Nanobody design against Neisseria meningitidis glycine cleavage system H protein

This site asks a binder to cover exposed hydrophobic side chains while accommodating the acidic groups beside them, which are costly to bury without partners. It spans strands and a loop on the lipoyl-binding domain of glycine cleavage system H protein from Neisseria meningitidis serogroup B. All structures here are computer models, and all binding effects are predicted from them rather than measured.

Target sequence: TITVGITHHAQELLGDIVFVELPEVGANLAAEEQAGVVESVKAASDVYAPIAGEVVAVNEDLPSAPETANSDPYGAGWFFKLK

Starting nanobody: QVQLVESGGGLVQPGGSLRLSCAASGFSSPSYTLTLLGWFRQAPGQGLEAVAAIFVRGGTLYYADSVKGRFTISRDNSKNTLYLQMNSLRAEDTAVYYCAARFRSSTTPGYYVDYWGQGTLVTVSS

Predicted complex (target, then binder):
Amino acid sequence: TITVGITHHAQELLGDIVFVELPEVGANLAAEEQAGVVESVKAASDVYAPIAGEVVAVNEDLPSAPETANSDPYGAGWFFKLK
Amino acid sequence: QVQLVESGGGLVQPGGSLRLSCAASGFSSPSYTLTLLGWFRQAPGQGLEAVAAIFVRGGTLYYADSVKGRFTISRDNSKNTLYLQMNSLRAEDTAVYYCAARFRSSTTPGYYVDYWGQGTLVTVSS
Repeated sequence: TITVGITHHAQELLGDIVFVELPEVGANLAAEEQAGVVESVKAASDVYAPIAGEVVAVNEDLPSAPETANSDPYGAGWFFKLK
Repeated sequence: QVQLVESGGGLVQPGGSLRLSCAASGFSSPSYTLTLLGWFRQAPGQGLEAVAAIFVRGGTLYYADSVKGRFTISRDNSKNTLYLQMNSLRAEDTAVYYCAARFRSSTTPGYYVDYWGQGTLVTVSS
């Protein structure tokens, strides 16, 4: 199981994140397939699956507190999990 | 094809109010989806600052801390118009205000494009 999120560098480039879109649990993603979206007033970007797999979990708290992706990108700011 | 035209700027006394309007056209394209409408400003000698925005996909509103409680962003879809109601204006609000729209390509993954108006000057002075 692999946890997917954005890097510290990516969140610095985006600035304050206001909108996050996550994939559906149960979705089967190809490697490099678009899986989600992050958007700030400064910029917007897609988030991609790093490998092929099934989405087994999404961070249900992240869409309501997207700033967590800025403050804790490698911890509480995780996006989704693949198997 | 996307055009944004701001209006409503001018000279106002501190504590006063102004309402900015942004007339938008050219938004219908099957290849692009609107994701953000917003107001940005640039004071003399300063960088560009985001003031307020509507994130279309989540319906979330953004306001800079410096304007919370004083400014209200709104949109009239029937008139394709974005508004910024500015109350309790301060000298620090003096700037050129720009309307902006961001689109995401439906055909080119990860491609976003921004469109900007020409700007409208707001001066807050005695």

Numbering is sequential along each chain, not by an antibody scheme. Every replacement is in the nanobody, and each mutant is built on and compared with the best design so far, initially the starting sequence. Replacements carry forward only where stated.

1. This mutant has alanine in place of Leu36, asparagine in place of Arg57, histidine in place of Arg104 and lysine in place of Gly110. Leu36 grazes the target, Arg57 contacts target Phe19 and pairs with Glu39, and both Arg104 and the Gly110 backbone engage target Asp46. It comes out far behind in the prediction. No reliable pose emerges; removing two salt bridges is a plausible cause, though no replacement is isolated.

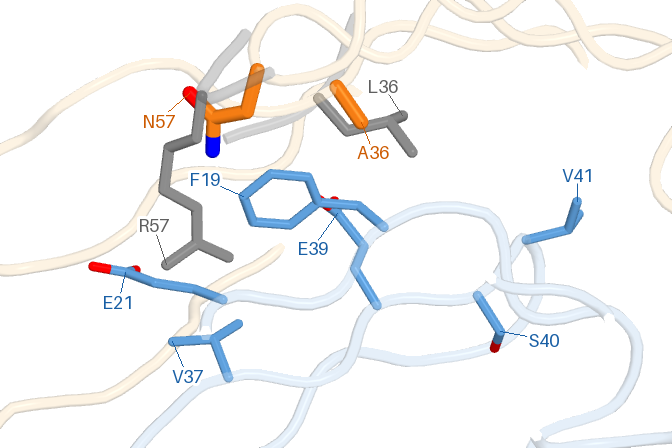
Asparagine in place of Arg57 and alanine in place of Leu36 (old side chains gray, new orange), with target Phe19, Glu39 and Val41 (blue). These views use one predicted model apiece and draw its polar contacts as dashes; some don't hold up in repeat predictions, and the text doesn't count them.

2. Lysine goes in place of Arg57, and leucine in place of Tyr112, which lies against target Ala44 and Ser45 and hydrogen-bonds to Asp46. The predicted effect is strongly negative. The binder's placement becomes uncertain, perhaps because leucine offers neither a flat ring nor a hydroxyl.

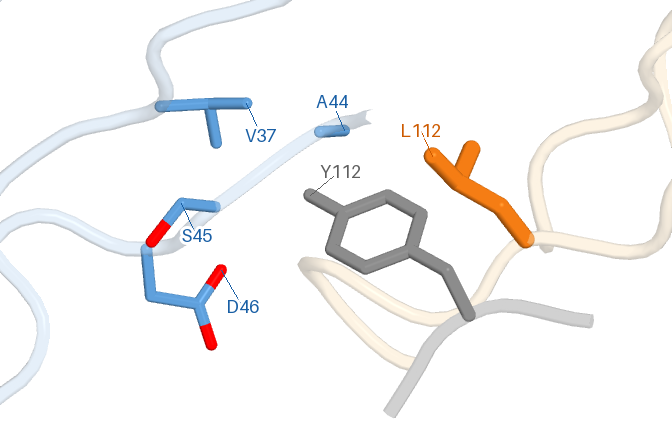
Leucine in place of Tyr112, with target Val37, Ala44, Ser45 and Asp46.

3. Arginine goes in place of both Tyr32, which has no lasting target contact, and Gly58, which brushes target Phe19. This is expected to be a slightly weaker binder. Arg58 rests on Phe19 and pairs with target Glu21, but binder Arg57 leaves Phe19 and Glu39, and binder Thr35 loses its hydrogen bond to Glu39. The new contacts apparently fail to repay those losses.

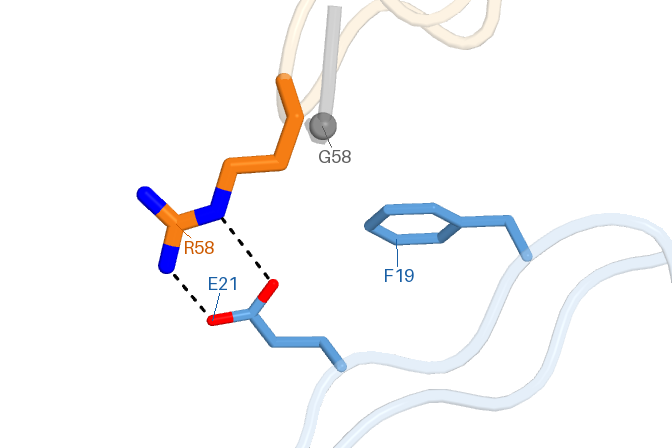
Arginine in place of Gly58, with target Phe19 and Glu21 and the old binder overlaid on the new pose.

4. Lysine in place of Arg57 now accompanies histidine in place of Tyr112, altering partners of target Glu39 and Asp46 respectively. The prediction puts this mutant far behind, without a dependable pose. Histidine is aromatic and polar, but may be too short to reproduce tyrosine's hydrogen bond.

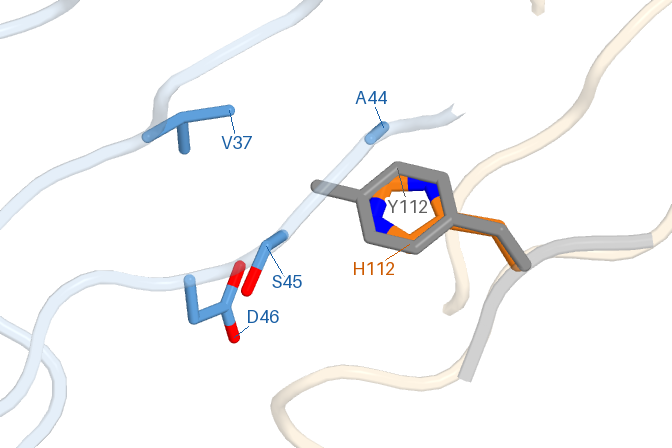
Histidine in place of Tyr112, with target Val37, Ala44, Ser45 and Asp46.

5. Here leucine stands in place of Phe55, and tyrosine in place of Arg57. Phe55 spreads across target Val18, Glu39, Ser40 and Val41, beside Arg57's salt bridge. A much weaker binder is expected. The model settles on no trustworthy arrangement, and losing either the broad ring or the positive charge could be responsible.

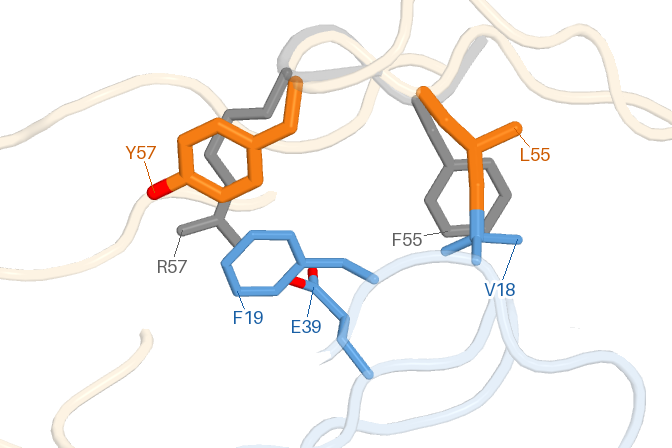
Leucine in place of Phe55 and tyrosine in place of Arg57, with target Val18, Phe19 and Glu39 and the old binder overlaid on the new pose.

6. Valine in place of Thr35 and histidine in place of Tyr112 change hydrogen-bond partners of target Glu39 and Asp46 respectively. The predicted effect is large and negative, and the pose is unresolved. Valine keeps threonine's shape without its hydroxyl, so lost hydrogen bonding may matter at either position.

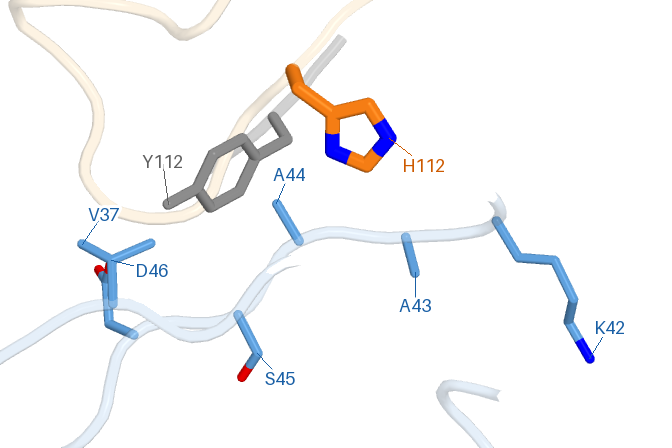
Histidine in place of Tyr112, with target Val37 and Lys42 through Asp46.

7. This mutant carries lysine in place of Thr35, tryptophan in place of Leu36, asparagine in place of Arg102 and valine in place of Pro109. Arg102 shares target Glu39 with Thr35, lies along Ala43 and Ala44, and hydrogen-bonds to the Ser40 and Val41 backbone; Leu36 and Pro109 only skim the target. It falls far behind in the prediction. No credible pose remains. Asparagine probably cannot span arginine's network, although added bulk elsewhere could also interfere.

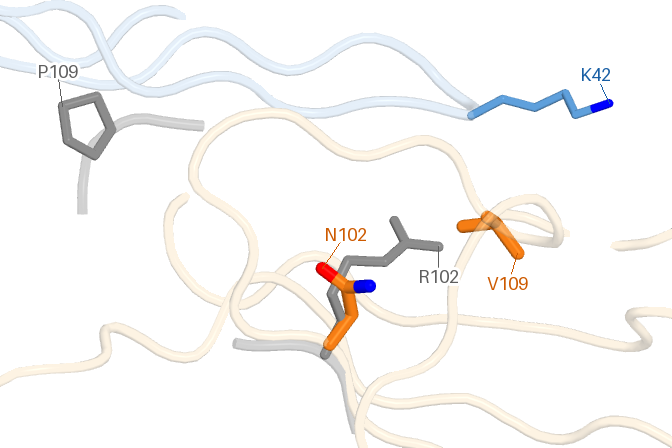
Asparagine in place of Arg102 and valine in place of Pro109, with target Lys42 and the old binder overlaid on the new pose.

8. Valine in place of Arg57 and glutamine in place of Arg102 change both salt-bridge partners of target Glu39. This is expected to be a far weaker binder. Its position cannot be established, plausibly because neutral side chains leave that carboxylate without a countercharge.

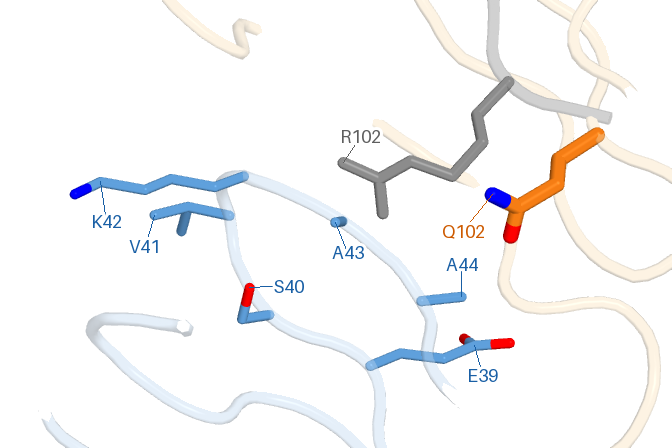
Glutamine in place of Arg102, with target Glu39 through Ala44.

9. Lysine goes in place of Arg57, the neighbor of target Phe19 and Glu39, and glutamate in place of Asp114, which has no persistent contact. The mutant comes out ahead in the prediction and becomes the best design so far. Lys57 stays on Phe19 but pairs with target Glu21, binder Phe55 gains contact with Phe19, and Glu114 grazes target Lys42. Engaging another acid while binder Arg102 holds Glu39 may explain the gain, though the replacements are not separated. This also suggests that replacing Tyr112 is the main problem in mutants 2 and 4.

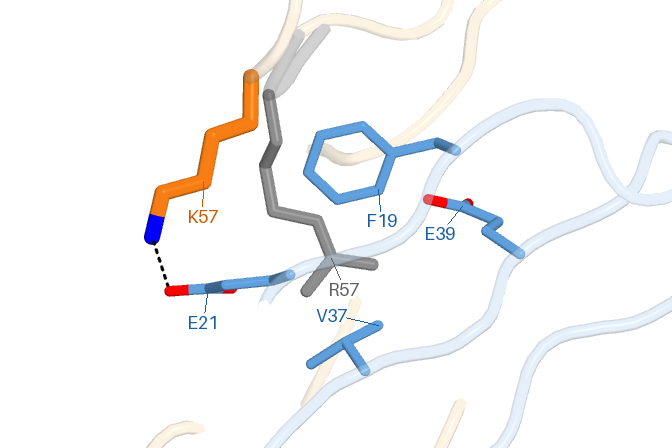
Lysine in place of Arg57, with target Phe19, Glu21, Val37 and Glu39.

10. Isoleucine goes in place of both Thr60, which sits against target Val18, and Thr107, which makes no regular contact. The predicted effect is positive, and both replacements carry forward. Ile60 lies against target Phe19, while Ile107 remains unengaged. Hydrophobic coverage of that ring is the likelier explanation, but this pair cannot establish it.

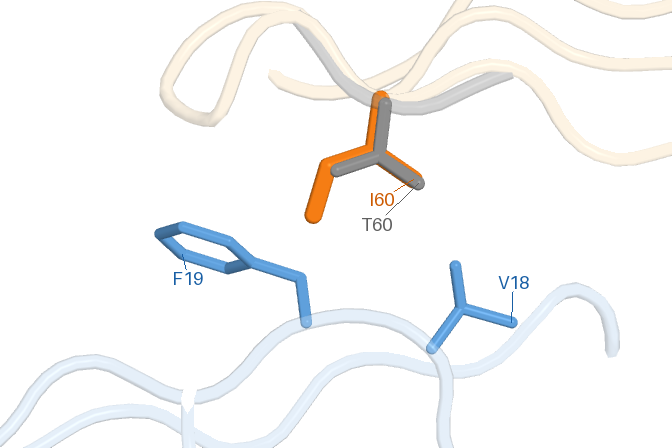
Isoleucine in place of Thr60, with target Val18 and Phe19.

11. The replacements are isoleucine in place of Tyr32, phenylalanine in place of Leu36, and aspartate in place of both Val113 and Glu114. Leu36 skims target Glu39 through Val41 and Glu114 skims Lys42; the others lack stable contacts. The mutant comes out slightly ahead in the prediction and becomes the best design so far. Phe36 presses on target Val41, Asp114 still grazes Lys42, and positions 32 and 113 stay unengaged. Binder Tyr112 gains packing against Asp46, while Arg102 loses Ala44. Fuller coverage of Val41 may help, but cannot take sole credit.

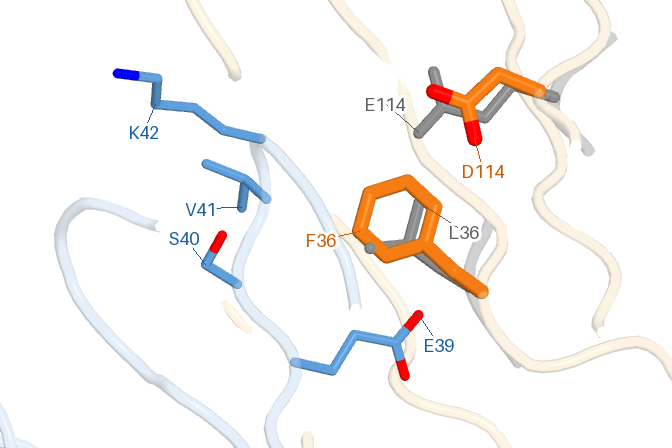
Phenylalanine in place of Leu36 and aspartate in place of Glu114, with target Glu39 through Lys42.

12. Tyrosine goes in place of Gly58, which brushes target Phe19, and lysine in place of Arg104, which pairs with target Asp46. A weaker binder is expected. Lys104 keeps the salt bridge and hydrogen-bonds to target Gln34, while Tyr58 meets Phe19 and binder Lys57 loses it. As in mutant 3, a large side chain at 58 may displace its neighbor, though Lys104 could contribute.

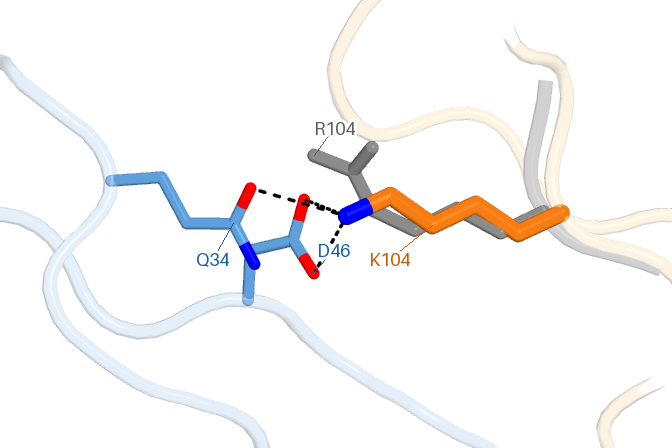
Lysine in place of Arg104, with target Gln34 and Asp46.

13. This mutant has aspartate in place of Ser29, which lacks a steady partner, and methionine in place of Phe36, which covers target Val41. It comes out about level in the prediction. Met36 only brushes the target, and binder Arg102 regains Ala44 as Tyr112 loses its packing against Asp46. The ring at 36 therefore seems dispensable.

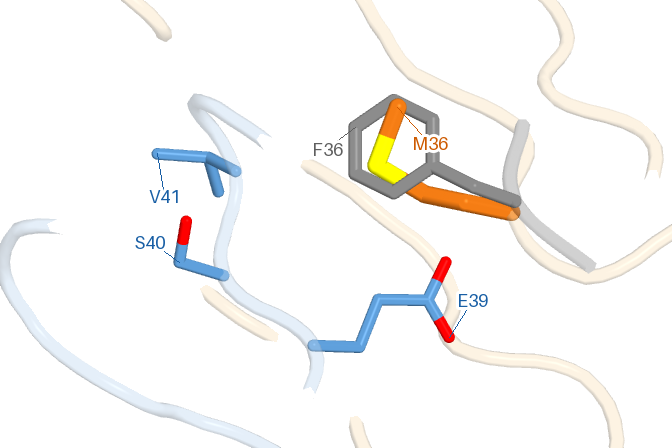
Methionine in place of Phe36, with target Glu39, Ser40 and Val41.

14. Asparagine goes in place of both Thr35 and Arg104, leucine in place of Tyr62, and histidine in place of Tyr112. Thr35 bonds to target Glu39, Tyr62 covers Val41, and the other two engage Asp46. The predicted effect is strongly negative. No convincing pose is found; disturbing two partners of Asp46 is one possible cause among several.

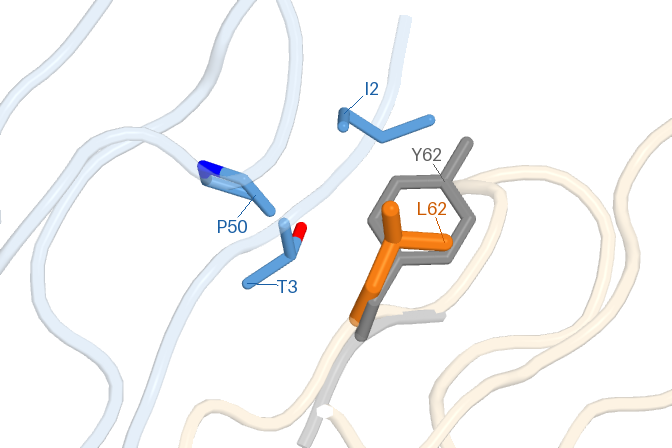
Leucine in place of Tyr62, with target Ile2, Thr3 and Pro50 and the old binder overlaid on the new pose.

15. This mutant has asparagine in place of Ser31, isoleucine in place of Val56, threonine in place of Ile60 and arginine in place of Tyr111. Only Ile60 has a consistent contact, with target Phe19. Predicted binding is essentially unchanged. Thr60 returns to target Val18, and the binder's Gly110 backbone gains a hydrogen bond to target Tyr48. Either the other changes compensate, or Ile60 matters less than mutant 10 suggests.

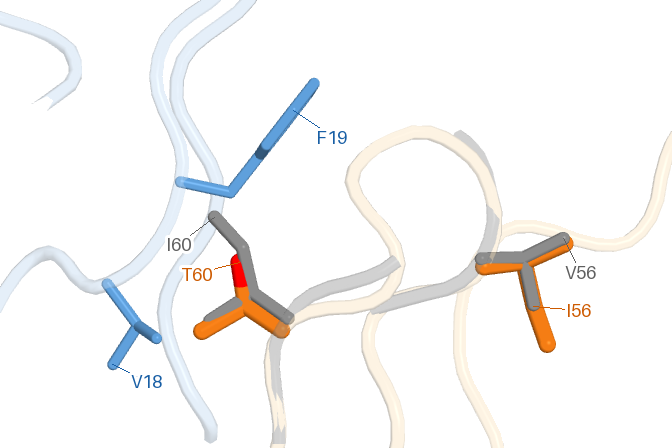
Threonine in place of Ile60 and isoleucine in place of Val56, with target Val18 and Phe19.

16. Leucine goes in place of Ser106 and threonine in place of Ile107, two CDR3 positions without sustained target contact. The predicted effect is roughly neutral. Neither new side chain engages the target, suggesting tolerant positions. The bond from binder Gly110 to target Tyr48 appears again, without evident benefit.

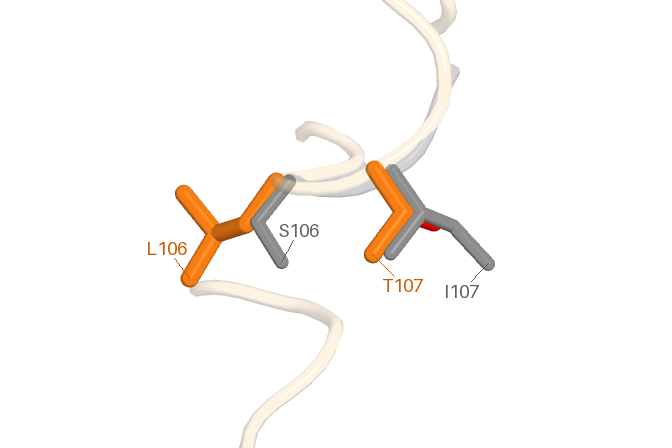
Leucine in place of Ser106 and threonine in place of Ile107, with no target residue near enough to show.

The best design overall is mutant 11, which differs from the start by Ile32, Phe36, Lys57, Ile60, Ile107 and Asp113. It comes out far ahead of the start in the prediction, with moderate confidence in its modelled interface.

Final nanobody: QVQLVESGGGLVQPGGSLRLSCAASGFSSPSITLTFLGWFRQAPGQGLEAVAAIFVKGGILYYADSVKGRFTISRDNSKNTLYLQMNSLRAEDTAVYYCAARFRSSITPGYYDDYWGQGTLVTVSS

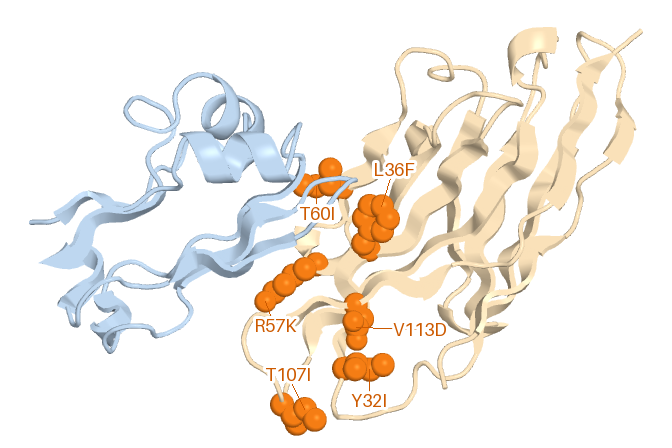
The final complex, with the target pale blue, the binder pale orange and side chains differing from the start as orange spheres.

The predictions favor a positive partner for each of three target acids: binder Lys57 for Glu21, Arg102 for Glu39 and the adjoining loop backbone, and Arg104 for Asp46. Hydroxyl-bearing Thr35 and Tyr112 add hydrogen bonds to Glu39 and Asp46 respectively. They also favor hydrophobic cover over target Val18, Phe19 and Val41, centered on binder Phe55 and supported by Phe36, Ala50, Ile60 and Tyr62, with some latitude at 36 and 60.

They disfavor neutral replacements of those positive residues, smaller side chains at 55 and 112, and bulk at 58, although each of these inferences rests on combined replacements. An added contact seems worth little when it displaces an established one.